Substitutions in a minibinder against a DUF3168 domain-containing protein

The target is a DUF3168 domain-containing protein: MSVALHEQMPPNAIVMMLAHLAPLGPCEMERNPDDPLPFRQVNMIDGTYDANLFYCTAVLSIHTFGATITEAQREGAKTDQRIMLLGSQIVDVPMPDGTVANIDYLDFQQLSTLREYKADNAFRLKAICELGLSFI

The starting design is an 81-residue minibinder: SSYSVESRLVAIADGRAIFRHTLRLQLDSGEVKRFSGIYVSLEETLEVVDVKVLAMKDDRVKVVLRLADGREIHLNMREIR

Predicted complex (target, then binder):
């Protein structure tokens, strides 16, 4: 039986980032075509977890959608600035379960960059960051 | 008050080395507080040569670790005991 858990269910890192970005507007794990713009989407693209050493890491992609290229770029800058706060300050993220989360470090691997997106009338930016978290 | 940091390699996973850093802070009263945080490195060695405390809030501290190779790492640490 596996004793190491990978992000097969909503991990604290995704939930924390959703909660942290929520003040900027709608932010979810999935975007539907009818969702209003601007919009943000957070996905886990890699992660580790070790209950014996009490740490985890998560690599997240954060997508910012706008109705125009100008709106997407402007909203993406807000996304990047707010993500940077997690690394630059001691930020207490209130979690839905009533706990408070903090990260140990942020590695901002890619600032929000325009990506081709043909699914509807929206423009998409993609950012990539790594979070390290200890929990003891 | 005085402080020092110790860094330990605690794991290697997927080509990355996980270091746990412990800050020891000795207050003028003689009380000692300890803080812990992790940092993941691509290198199996991470030599810390200096530490600077930038901020403290409740049971957390933000530090800058200066490495022998000139890099600086910003780290949030949590009080332990």

The binder meets the target through its strands. Its I38 and N76 form backbone hydrogen bonds with target D104, while I18, Y39 and V40 lie against target Y55 and Y105. Its K57, R60 and K62 gather around target I90, and R16 pairs with target E130. All structures and binding outcomes here are computer predictions, not measurements.

Each variant is compared with the working design, the best so far. Substitutions are always in the binder.

1. Problem: Y39 rests on target Y105, and L75 on target D104. What do Y39F and L75R do together?

Solution: Predicted binding is much weaker. The variant cannot be placed reliably, so neither substitution can be singled out.

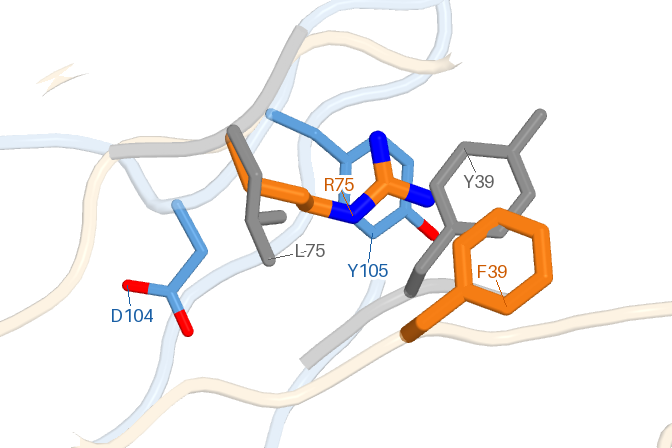
L75R and Y39F near target D104 and Y105, with old side chains gray, new ones orange and target residues blue. Only one of the repeated predictions is pictured each time, with dashes for its possible hydrogen bonds; the text follows the consensus of the predictions, so the two can differ.

2. Problem: A55 grazes target I90, while R60 contacts target I90, D92 and N102. How do A55D and R60N fare?

Solution: The calculation strongly disfavors them and finds no dependable pose. Removing a positive charge and adding a negative one near acidic target D92 may be responsible.

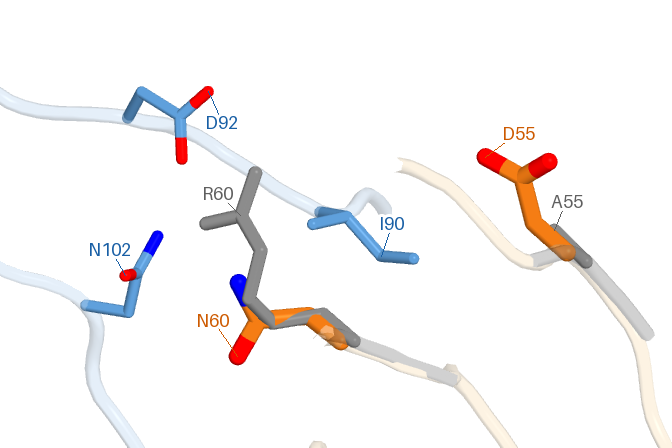
R60N and A55D, laid onto the earlier pose, with target I90, D92 and N102.

3. Problem: K62 hydrogen-bonds to target G87 and lies along S88 to I90; H74 only brushes target G87, D104 and Y105. What follows from K62A and H74F?

Solution: The variant is predicted to bind more tightly and becomes the working design. A62 touches just target Q89, while F74 nestles against target M84, G87, S88 and L106 and pairs backbones with L106. The ring probably fills a hydrophobic patch, and alanine may allow a closer approach, though their contributions are not separated.

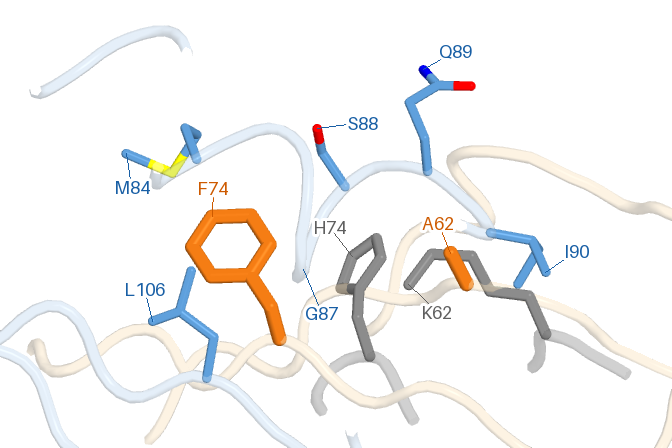
H74F and K62A with target M84, G87 to I90, and L106.

4. Problem: R60 lies against target I90 and forms a salt bridge with D92. What does R60S do?

Solution: It is predicted to be very damaging. Serine still meets target I90, but the bridge disappears and the binder shifts. Arginine's reach and charge appear to anchor this region.

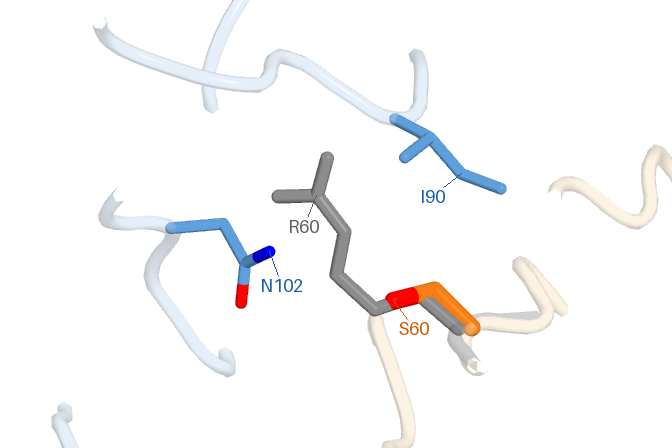
R60S with target I90 and N102, the old binder laid onto the new pose.

5. Problem: I18 contacts target L53 and Y55; K57 contacts target I90 and pairs with D92. What about I18T with K57R?

Solution: Predicted binding is stronger, and both are carried forward. T18 only skims target L53. R57 keeps lysine's contacts and adds a hydrogen bond to the target I90 backbone, which may outweigh the lost packing.

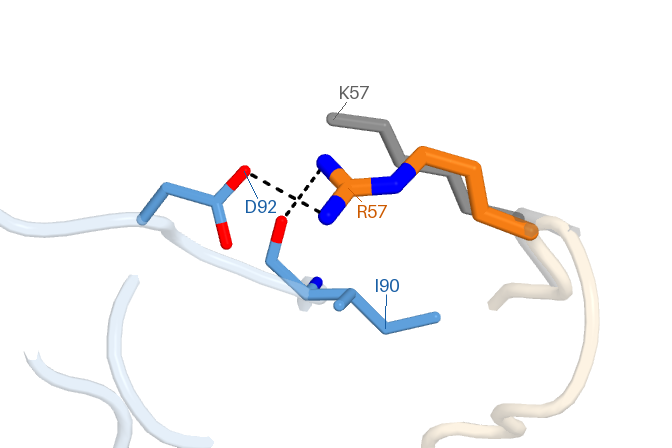
K57R with target I90 and D92.

6. Problem: R60 engages target I90, D92 and N102, and I73 leans on target D107. How do R60L and I73D compare?

Solution: This variant is predicted to bind far more weakly. The binder moves, L60 touches target I90 and N102 without polar bonds, and D73 has no lasting partner. Leucine cannot replace the salt bridge, and target D107 may repel the aspartate.

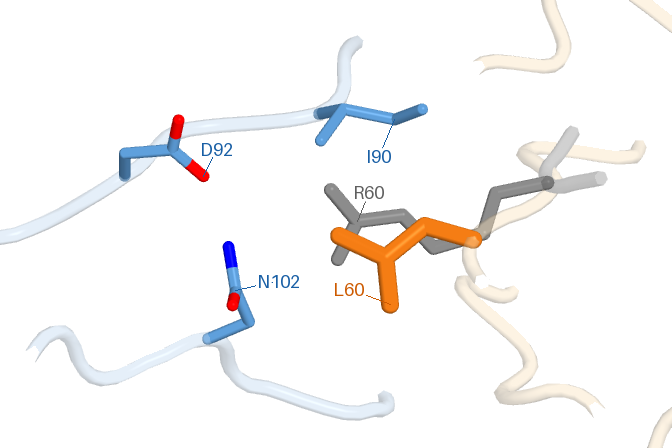
R60L with target I90, D92 and N102.

7. Problem: E72 grazes target D107, and F74 covers target M84, G87, S88 and L106. What comes of E72D and F74S?

Solution: The pair is disfavored by the calculation. D72 makes no stable contact, and S74 gives up the packing and the backbone bond to target L106. Serine is probably too small for this patch.

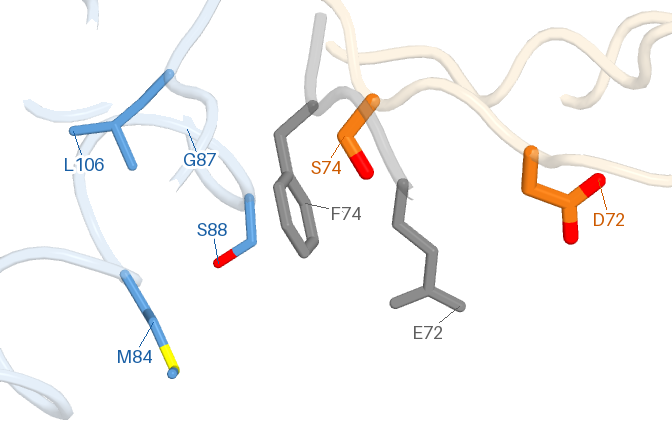
F74S and E72D with target M84, G87, S88 and L106.

8. Problem: L75 rests on target Y105. What happens with L75V?

Solution: It is predicted to be tolerated, with no clear gain, so leucine stays. Valine only brushes target D104 and Y105, while binder R71 gains a salt bridge to target D107. Leucine's packing seems dispensable or compensated.

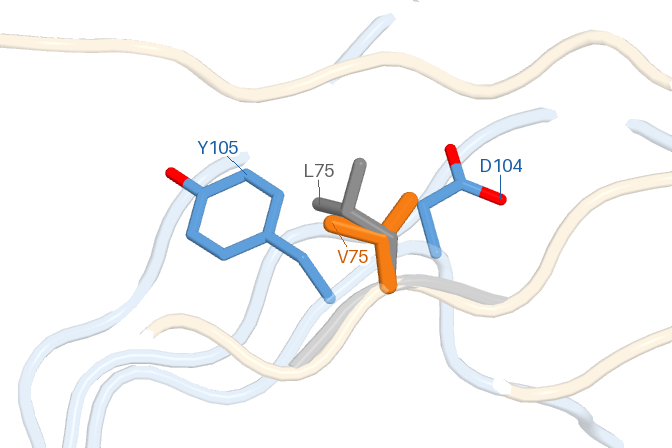
L75V with target D104 and Y105.

9. Problem: R60 holds target I90, D92 and N102, and L75 meets target Y105. What is the effect of R60Y and L75A?

Solution: Predicted binding falls sharply. Y60 retains only target I90, and A75 hardly reaches the target. Bulk seems no replacement for charge at position 60, though alanine may add to the loss.

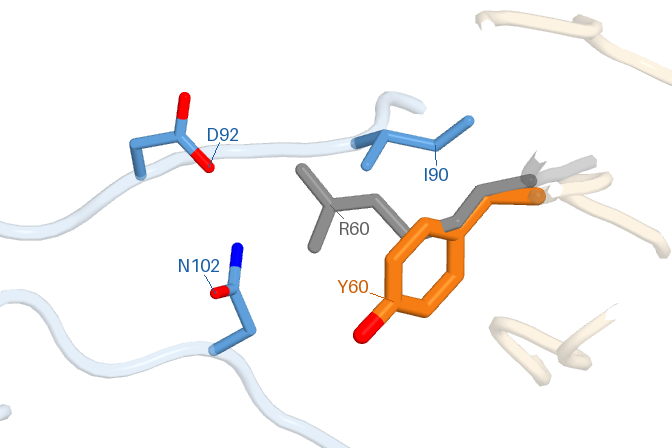
R60Y with target I90, D92 and N102.

10. Problem: R16 pairs with target D46 and touches T48; I73 contacts target D107. How do R16D and I73R fare?

Solution: Together they are predicted to be highly damaging. D16 loses the salt bridge, R73 finds no regular partner, and binder F74 and L75 lose some packing. Reversing a charge beside acidic target residues is a plausible cause.

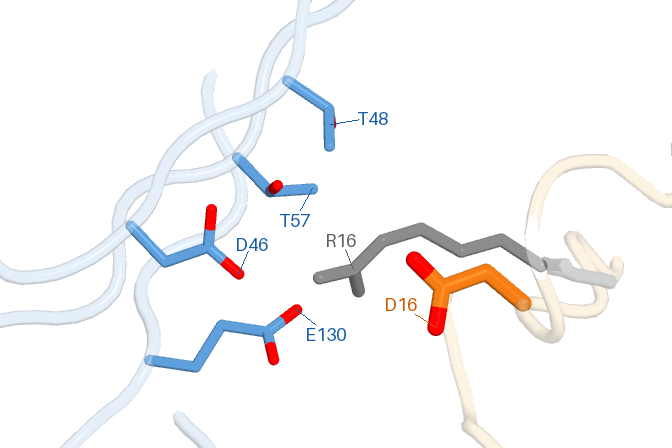
R16D with target D46, T48, T57 and E130.

11. Problem: R78 has no persistent target contact in the working design. What does R78K do?

Solution: Predicted binding is essentially unchanged, and arginine stays. Lysine also lacks a partner, so the swap probably leaves the interface alone.

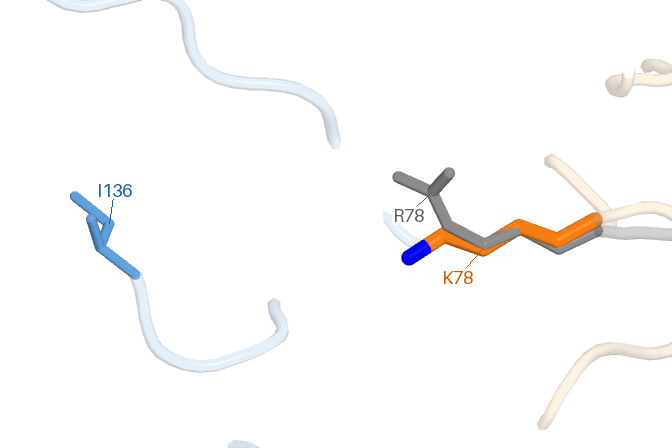
R78K with target I136.

12. Problem: F74 sits against target M84, G87, S88 and L106. What follows from F74Y?

Solution: The calculation rates it about equal, and phenylalanine stays. Tyrosine loses the packing against target L106 but keeps the backbone bond and the other contacts, suggesting either ring serves.

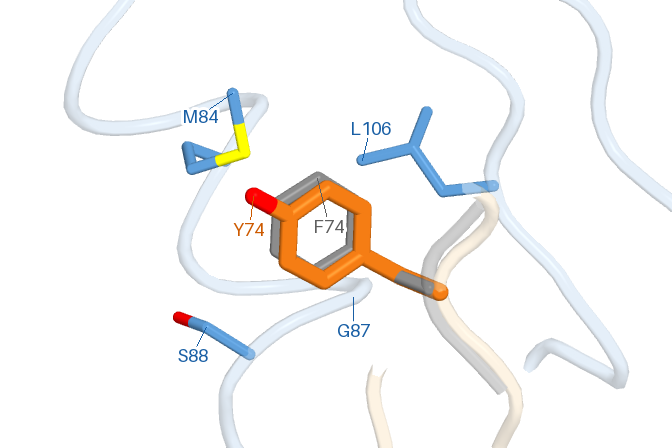
F74Y with target M84, G87, S88 and L106.

13. Problem: V40 contacts target Y55, T57 and Y105; N76 hydrogen-bonds to the target backbone at G87, Q89 and D104. What about V40W with N76K?

Solution: Much weaker binding is predicted. W40 loses target Y55, while K76 bonds to target L86, Q89 and D104. Many contacts survive and do not readily explain the drop; the larger side chains may fit poorly.

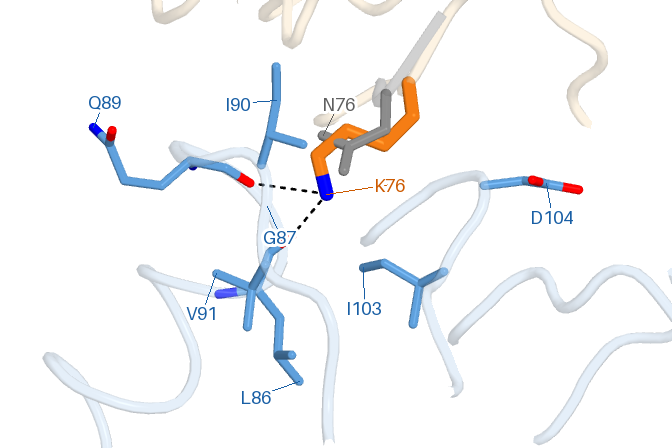
N76K with target L86, G87, Q89 to V91, I103 and D104.

14. Problem: R60 engages target I90, D92 and N102, while R78 has no regular partner. What do R60S and R78M do?

Solution: They are heavily disfavored by the calculation, and no trustworthy pose emerges. R60S was predicted to be very damaging alone, so it could account for this.

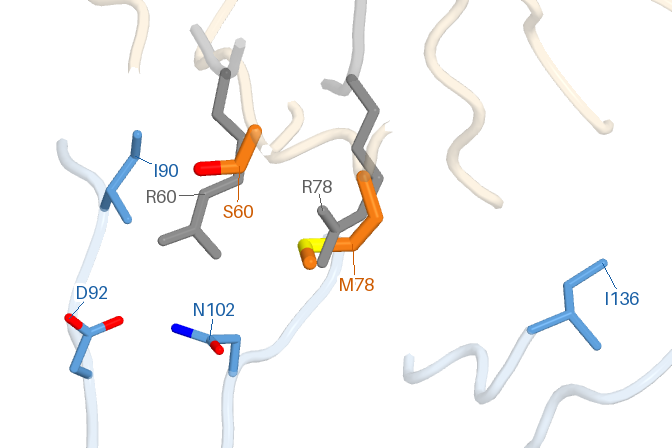
R60S and R78M with target I90, D92, N102 and I136.

15. Problem: L42 sits in a loop with no sustained target contact. What happens with L42R?

Solution: It is predicted to be advantageous and joins the working design. R42 forms a salt bridge with target E130, although binder R16 lets go of target D46 and T48. A long, positive side chain apparently reaches an acid that leucine cannot use.

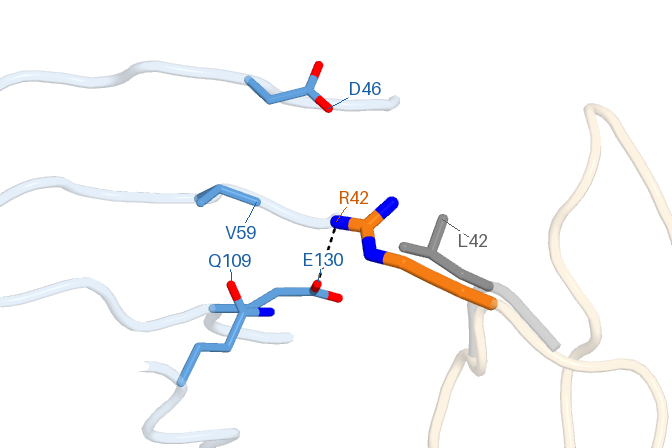
L42R with target D46, V59, Q109 and E130.

16. Problem: A62 touches target Q89, and L75 touches target Y105. How do A62R and L75M compare?

Solution: The variant is predicted to bind much more weakly. R62 hydrogen-bonds to the target G87 and S88 backbone, but M75 makes only glancing contact, the pose moves, and binder R42 loses target E130. Bulk at position 62 may push the binder out of place.

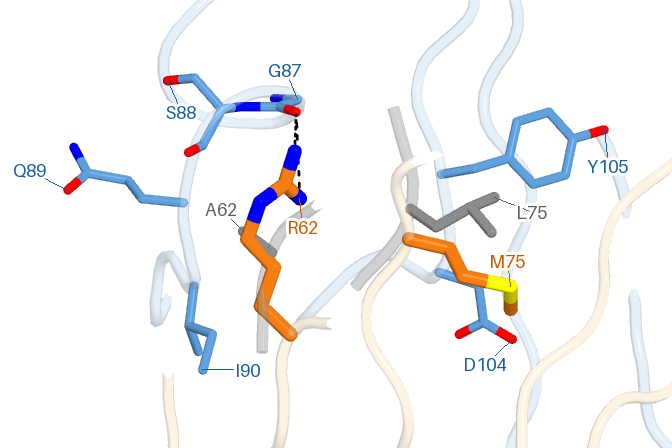
A62R and L75M with target G87 to I90, D104 and Y105.

17. Problem: V40 lies against target Y55, T57 and Y105, while L46 has no consistent target contact. What comes of V40T and L46V?

Solution: Predicted binding is weaker. T40 keeps target T57 and gains a backbone hydrogen bond to Y105, but loses packing against both tyrosines; V46 remains unengaged. A polar hydroxyl probably suits this aromatic surface less than a methyl group.

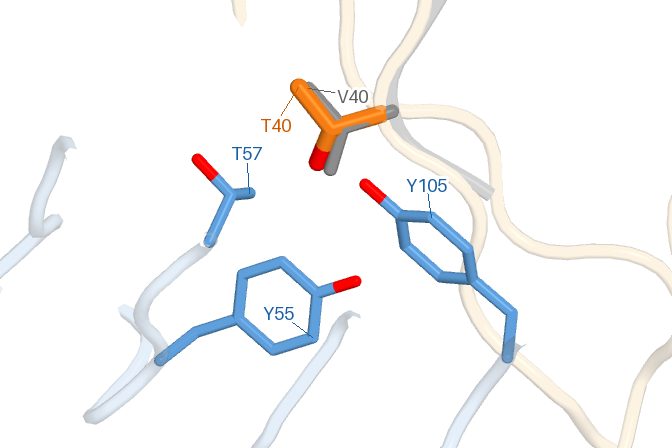
V40T with target Y55, T57 and Y105.

The best design carries I18T, L42R, K57R, K62A and H74F, and is predicted to bind far more tightly than the start, with a confidently modelled interface: SSYSVESRLVAIADGRATFRHTLRLQLDSGEVKRFSGIYVSREETLEVVDVKVLAMRDDRVAVVLRLADGREIFLNMREIR

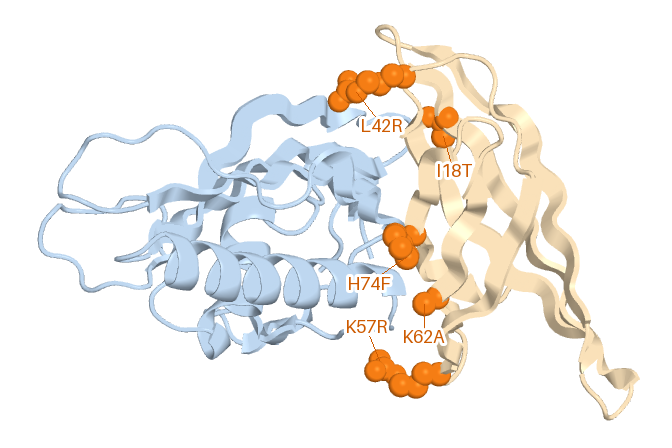
The final complex, target pale blue and binder pale orange, with side chains that differ from the start as orange spheres.

For this target, the predictions favor long, positive side chains facing its acids: R57 and R60 at target D92, and R16 and R42 at target E130. They favor an aromatic ring at binder position 74, over target M84, G87, S88 and L106, and a compact hydrophobic residue at 40, against target Y55, T57 and Y105. Binder F74 and N76 also pair backbones with target L106 and D104. Alanine appears to suit position 62, while 75 accepts valine and 78 accepts lysine.

The clearest thing to avoid is replacing R60, since every variant that does so has far weaker predicted binding. The calculation also disfavors variants with aspartate at 16, 55 or 73, serine at 74, threonine at 40, or bulk at 40, 62 or 76, though each of these was tried only alongside another substitution.